The starting design is a 119-residue nanobody that sits against helices and loops of the Tsr0427 protein from Cyanophyceae. All structures and changes in binding described here come from computation, not from experiment.

Target: MISKCFDDGPANVILDLSKIEFIDSSGLGILVQLAKKAQERQGQLQIVTNPRVTQTVKLVRLENFLSLQPDLATAIAKISGESPSQ

Starting design: QVQLVESGGGLVQAGGSLRLSCTASGRITSNYAFAWFRQAPGKEREFLATVLWSDGITYYMDSVKGRFTISRDKGKNTVYLQMDSLKPEDTAVYYCTAVDFRTREDEYWGQGTQVTVSS

Predicted structure:
Amino acid sequence: MISKCFDDGPANVILDLSKIEFIDSSGLGILVQLAKKAQERQGQLQIVTNPRVTQTVKLVRLENFLSLQPDLATAIAKISGESPSQ
Amino acid sequence: QVQLVESGGGLVQAGGSLRLSCTASGRITSNYAFAWFRQAPGKEREFLATVLWSDGITYYMDSVKGRFTISRDKGKNTVYLQMDSLKPEDTAVYYCTAVDFRTREDEYWGQGTQVTVSS
Repeated sequence: MISKCFDDGPANVILDLSKIEFIDSSGLGILVQLAKKAQERQGQLQIVTNPRVTQTVKLVRLENFLSLQPDLATAIAKISGESPSQ
Repeated sequence: QVQLVESGGGLVQAGGSLRLSCTASGRITSNYAFAWFRQAPGKEREFLATVLWSDGITYYMDSVKGRFTISRDKGKNTVYLQMDSLKPEDTAVYYCTAVDFRTREDEYWGQGTQVTVSS
């Protein structure tokens, strides 16, 4: 259902994964597909992450493809082009 | 527990092609990712491409995108790197790697295979 929302909505999407404990192969595949779809629509996928998810993304070498942010404010700033408040 | 053996390296003229193979021994589960790296003399090891074992999803660094293709054949426990339009700057030792990203206990590396591209 995530793909359906992207088809009908704006090109920019924030996914909040900050509370998941791990991400498996099917989850990583979905993230890659969503990121590719956002790029095709000239938009961004921003992912709010945690240390565990970040480590997994780095292990599979996707950290330069997936845009990972430490919190929601930072993810919003990336979409808007503004620096986040500290 | 997993061993990786690369093959297919050699000497090739600029503009040519080579296909590298990386055969895994041991059990490869759905949460594995494979990658290719290379290291030229006097340079740091460079990540090139990755493939998720389960669904075959790939990602490439810009330096090789469009010229190199990573793929896998689950039936042969093998990952490939098809290298086209080779340039002398592609000369390096090429390494295959694998990681079980669920357990994160082990990252496996092959011995490397030499690729030499002459002008």

Numbering runs sequentially along each chain, not by an antibody scheme. The binder's CDR1, CDR2 and CDR3 loops meet a largely hydrophobic patch that includes target L28, V32, L59 and V60. Binder framework residues F37 and F47 rest against target R61.

## Round 1: positions 30 and 101

What comes of S to Q at position 30 with F to Y at position 101? Together they are predicted to be very harmful. Binder S30 only grazes target S25, while F101 lies against target D24, S25, L28, T56, L59 and V60. The variant has no reliable pose. An added hydroxyl may suit that pocket poorly, but either mutation could be responsible.

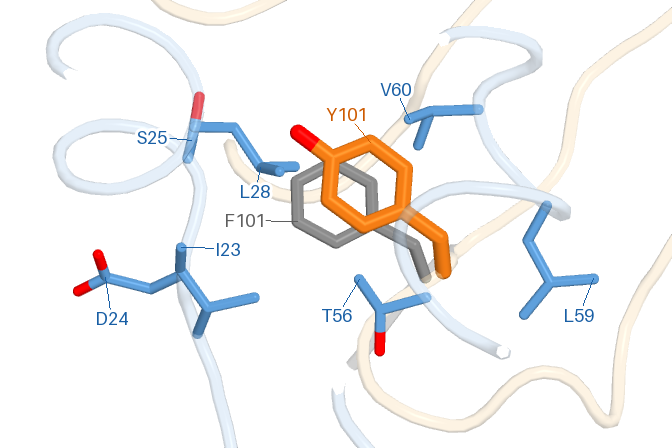
F to Y at position 101, overlaid on the earlier pose near target L28, T56 and V60, with the old side chain gray, the new one orange and target residues blue. Only one of the repeated predictions is pictured each time, with dashes for its possible hydrogen bonds; some don't hold up in repeat predictions, and the text doesn't count them.

## Round 2: positions 30 and 52

How about S to G at position 30 with L to N at position 52? This variant is far less likely to bind, by the model. It cannot be placed with confidence. In CDR2, L52 covers target L28 and V60, so a polar replacement is suspect, though this round cannot separate the mutations.

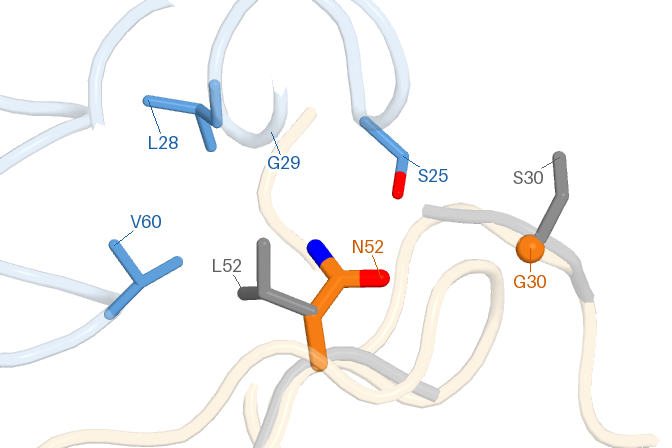
The mutations at positions 30 and 52, overlaid on the earlier pose near target S25, L28 and V60.

## Round 3: position 55

What does D to N at position 55 do? It is predicted to be helpful, and it is carried forward. D55 in CDR2 skims target S25 and G29, whereas N55 hydrogen-bonds to the S25 backbone. Binder L52 and S54 also gain contact with S25, while N31 loses its bond there. Shedding a negative charge near target D24 may contribute.

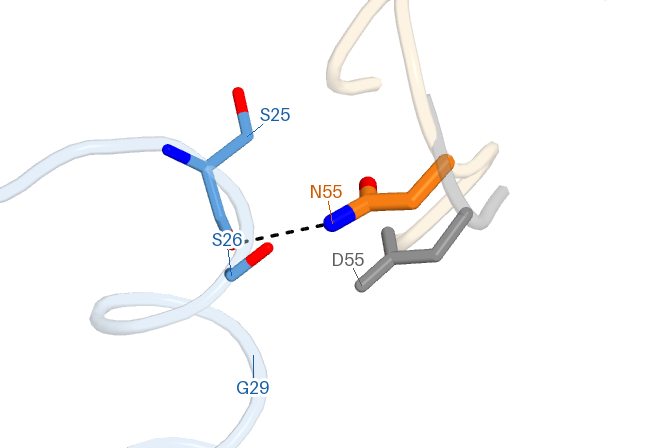
D to N at position 55, beside target S25, S26 and G29.

## Round 4: position 50

And T to Q at position 50? The model makes binding much less likely. Binder T50 hydrogen-bonds to the backbone of target V60 and leans on R61. With Q, no dependable pose emerges, perhaps because the longer side chain does not fit.

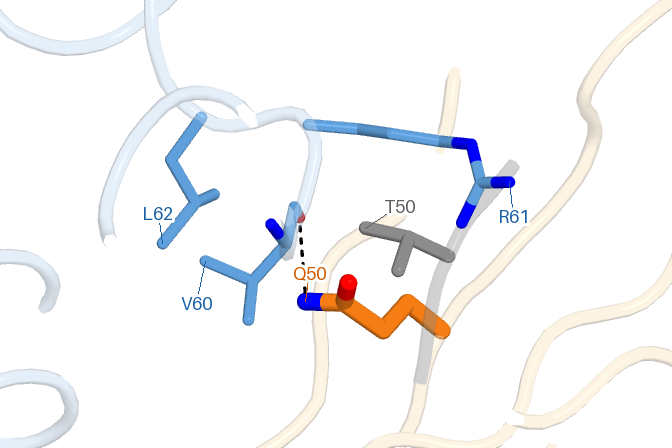
T to Q at position 50, beside target V60, R61 and L62.

## Round 5: position 101

What happens with F to L at position 101? The predicted harm is large. The CDR3 ring of F101, now also touching target F22, spans the pocket around L28, T56 and V60, and the L variant has no trustworthy pose. Hydrophobicity alone seems insufficient without the broad, flat ring.

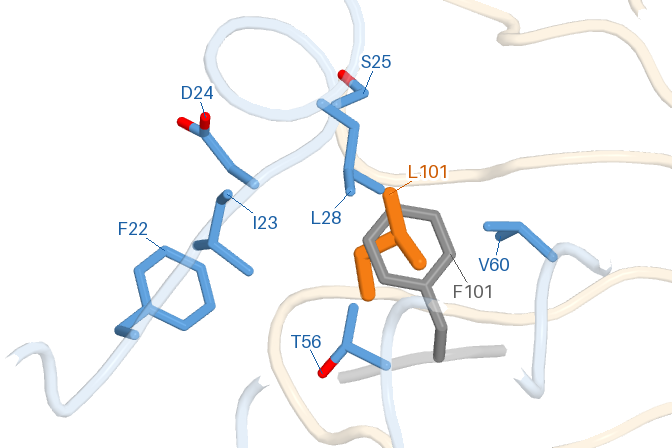
F to L at position 101, among target F22, L28, T56 and V60.

## Round 6: position 99

How does V to L at position 99 fare? Binding becomes far less likely, by the model. Both side chains touch target L59, but binder F101 loses L59, L52 loses S25 and R104 loses its packing on R52. The extra bulk in CDR3 probably displaces its neighbours.

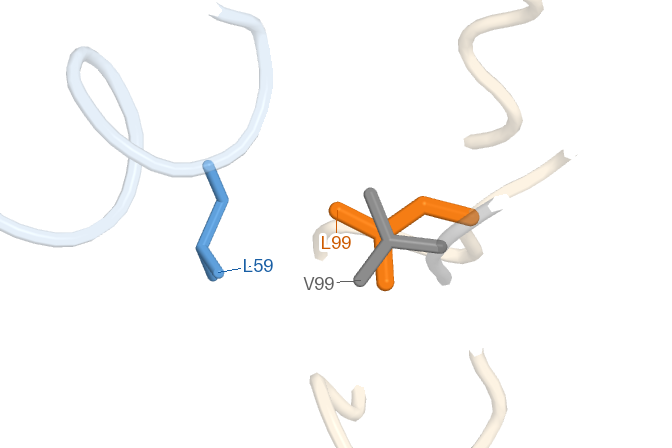
V to L at position 99, beside target L59.

## Round 7: position 107

What follows from E to Q at position 107? It is predicted to be harmless, with no gain either, so E stays. The salt bridge from CDR3 to target R61 fades to a glancing contact, which suggests that the charge pair adds little.

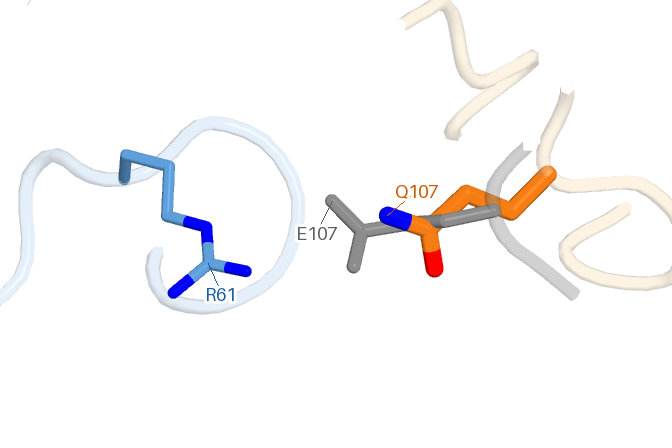
E to Q at position 107, beside target R61.

## Round 8: position 59

What about Y to I at position 59? The model rates it very harmful. This CDR2 position keeps its contacts with target L62 and F65 and even adds V32, so the contacts do not explain the loss.

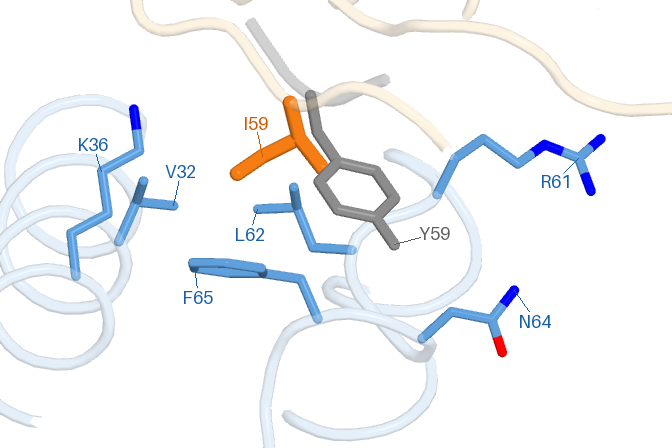
Y to I at position 59, near target V32, L62 and F65.

## Round 9: position 55

What is the effect of N to G at position 55? The variant is about as likely to bind, by the model, and N is retained. G55 has no lasting target contact, and binder S54 also loses its hydrogen bond to target S25. Those bonds look dispensable, so round 3 may owe more to removing the charge.

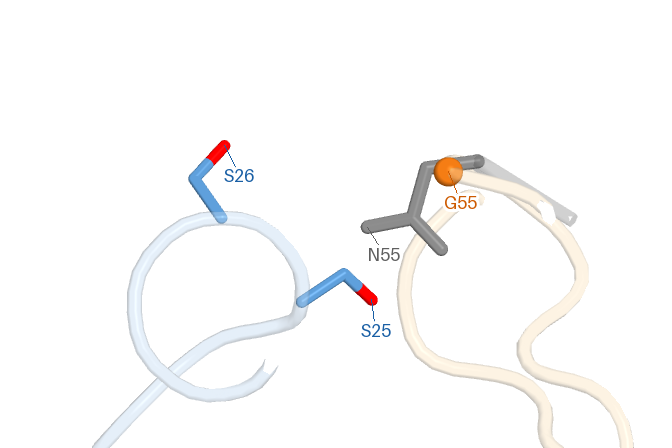
N to G at position 55, near target S25 and S26.

## Round 10: position 104

Where does R to A at position 104 lead? The model finds it helpful, and it joins the best design so far. R104 in CDR3 hydrogen-bonds to target Q55 and the R52 backbone and touches L59, but it also brings its positive charge close to R52. A104 only brushes Q55 and L59, and the backbone of binder R102 gains a hydrogen bond to R52. Relief of repulsion plausibly outweighs the lost contacts.

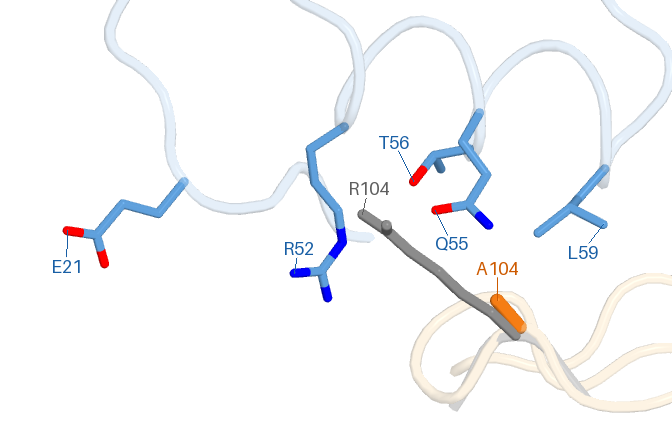
R to A at position 104, near target R52, Q55 and L59.

## Round 11: position 50

How does T to N at position 50 turn out? It is predicted to be strongly harmful. N50 keeps the hydrogen bond to target V60 but no longer packs against R61. Threonine's compact, branched shape appears to matter along with its bond.

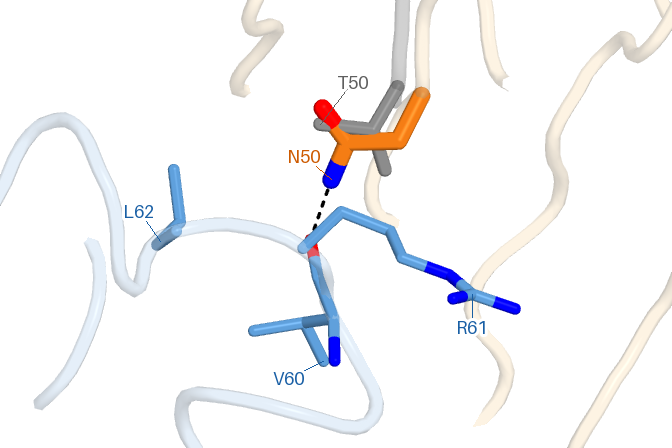
T to N at position 50, beside target V60 and R61.

## Round 12: positions 33 and 50

What about A to P at position 33 with T to I at position 50? The pair leaves the design much less likely to bind, by the model. Binder A33, in CDR1, and T50 both contact target V60, and the variant finds no convincing pose. Isoleucine cannot make threonine's side-chain hydrogen bond, and proline may distort the backbone, but their effects are not separated.

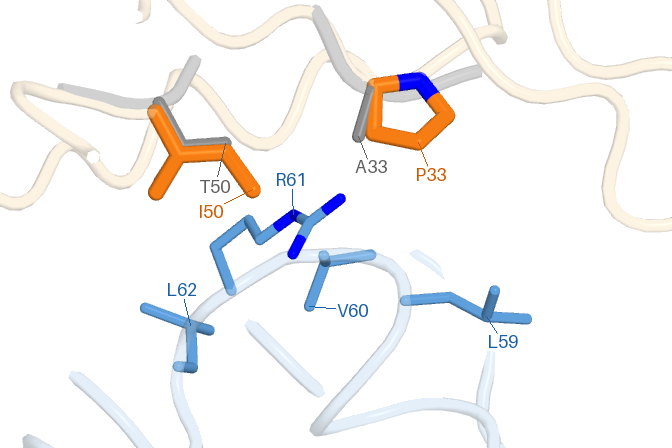
The mutations at positions 33 and 50, overlaid on the earlier pose near target V60 and R61.

## Round 13: position 99

What does V to E at position 99 bring? The prediction is severe harm. Binder V99 rests on target L59, while the E variant cannot be placed reliably. A longer, charged side chain probably suits this snug hydrophobic spot poorly.

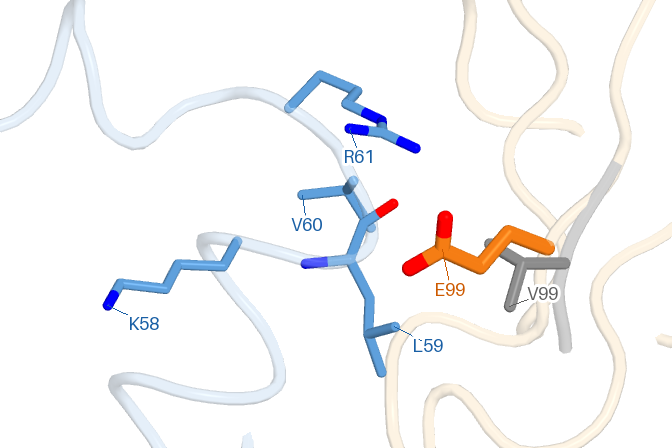
V to E at position 99, overlaid on the earlier pose near target L59.

## Round 14: position 55

And N to H at position 55? Binding is less likely, by the model. H55 touches target S25 and S26, hydrogen-bonding to S26 instead of the S25 backbone. Binder S30, L52 and S54 all lose contacts with S25, suggesting that the ring crowds this corner.

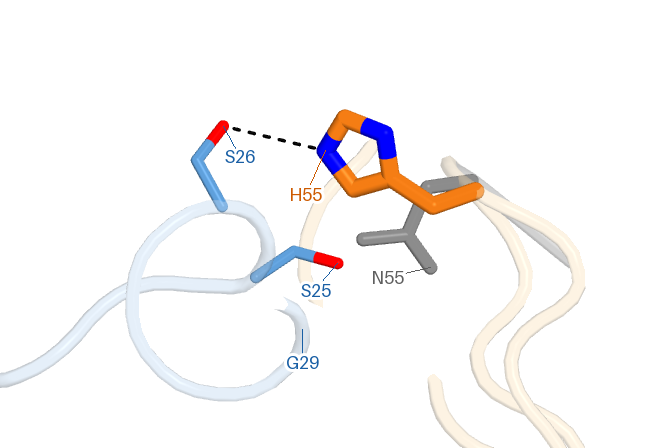
N to H at position 55, beside target S25 and S26.

## Round 15: position 52

What does L to N at position 52 do alone? It is predicted to be highly harmful. L52 lies against target S25, L28 and V60, and without it the pose is uncertain. The patch seems to need a nonpolar partner, and this mutation could by itself account for round 2.

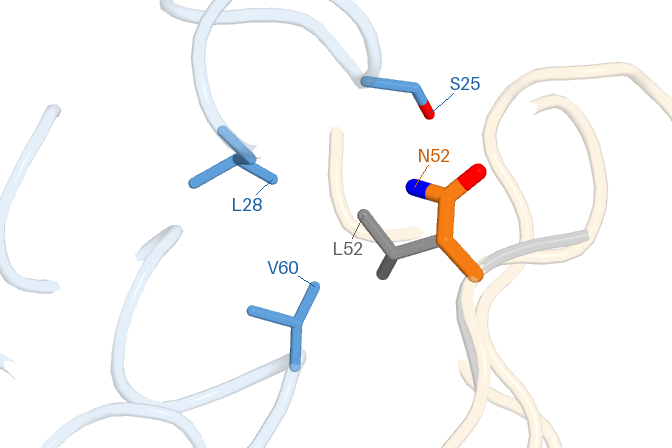
L to N at position 52, overlaid on the earlier pose near target S25, L28 and V60.

## Round 16: position 55

How does N to R at position 55 go? The model counts it as harmful. R55 rests on target S26 and gives up the bond to S25, which binder L52 and S54 also leave. Since G is tolerated here, bulk or charge is a likelier cause than the lost bond.

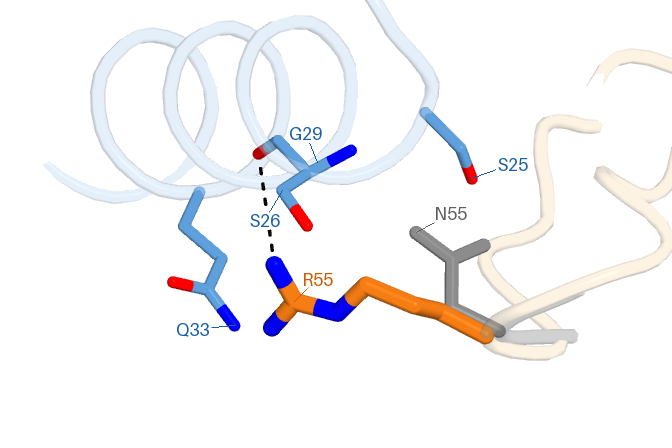
N to R at position 55, near target S25, S26 and Q33.

## Round 17: positions 57 and 59

What results from I to V at position 57 with Y to Q at position 59? This variant is more likely to bind, by the model, and both mutations are kept. V57 still touches target G29 and V32, and Q59 still touches L62 and F65. Binder F47 gains packing on F65, and N55 on S25. Smaller side chains may let CDR2 settle closer, but neither mutation can be credited alone.

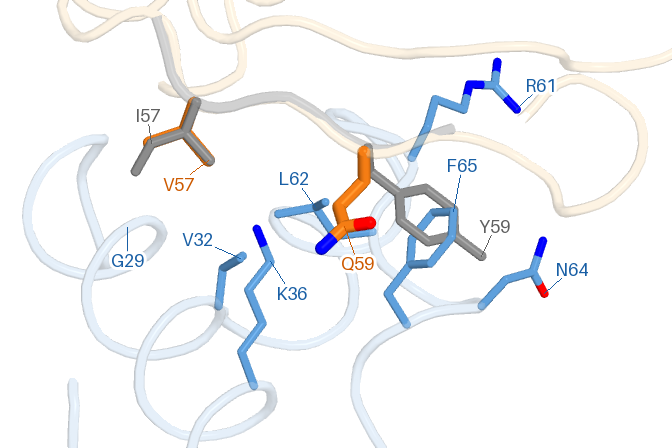
The mutations at positions 57 and 59, near target G29, V32, L62 and F65.

## What this target asks of a binder

The best design overall carries N55, V57, Q59 and A104. It has a confidently modelled interface and is predicted to be far more likely to bind than the starting design.

Final design: QVQLVESGGGLVQAGGSLRLSCTASGRITSNYAFAWFRQAPGKEREFLATVLWSNGVTQYMDSVKGRFTISRDKGKNTVYLQMDSLKPEDTAVYYCTAVDFRTAEDEYWGQGTQVTVSS

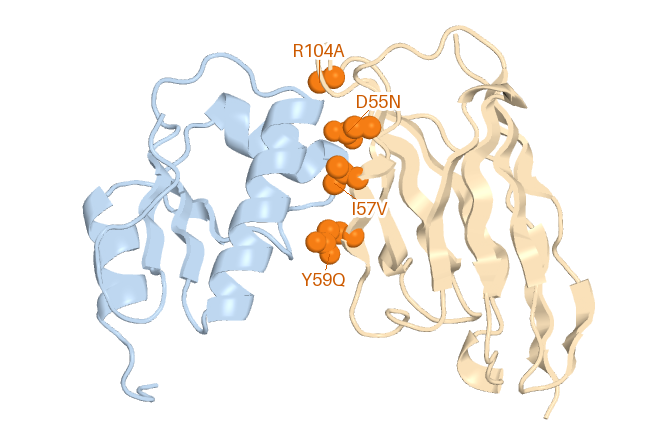
The final complex, with the target pale blue, the binder pale orange and side chains that differ from the start as orange spheres.

The predictions favor a closely fitted core around target L28, L59 and V60: an aromatic F at binder position 101, a hydrophobic L at 52, a compact V at 99, and T at 50 to bond with the V60 backbone while packing against R61. Every replacement tried at these positions is predicted to be very harmful, alone or in its pair.

Around that core, they favor a small, neutral residue at binder position 55, such as N or G, and A at 104 near target R52. V57 and Q59 are favored as a pair, while the salt bridge from E107 appears optional. The model argues against charge or bulk at 55, I at 59, and a positive side chain beside target R52, even one that makes hydrogen bonds.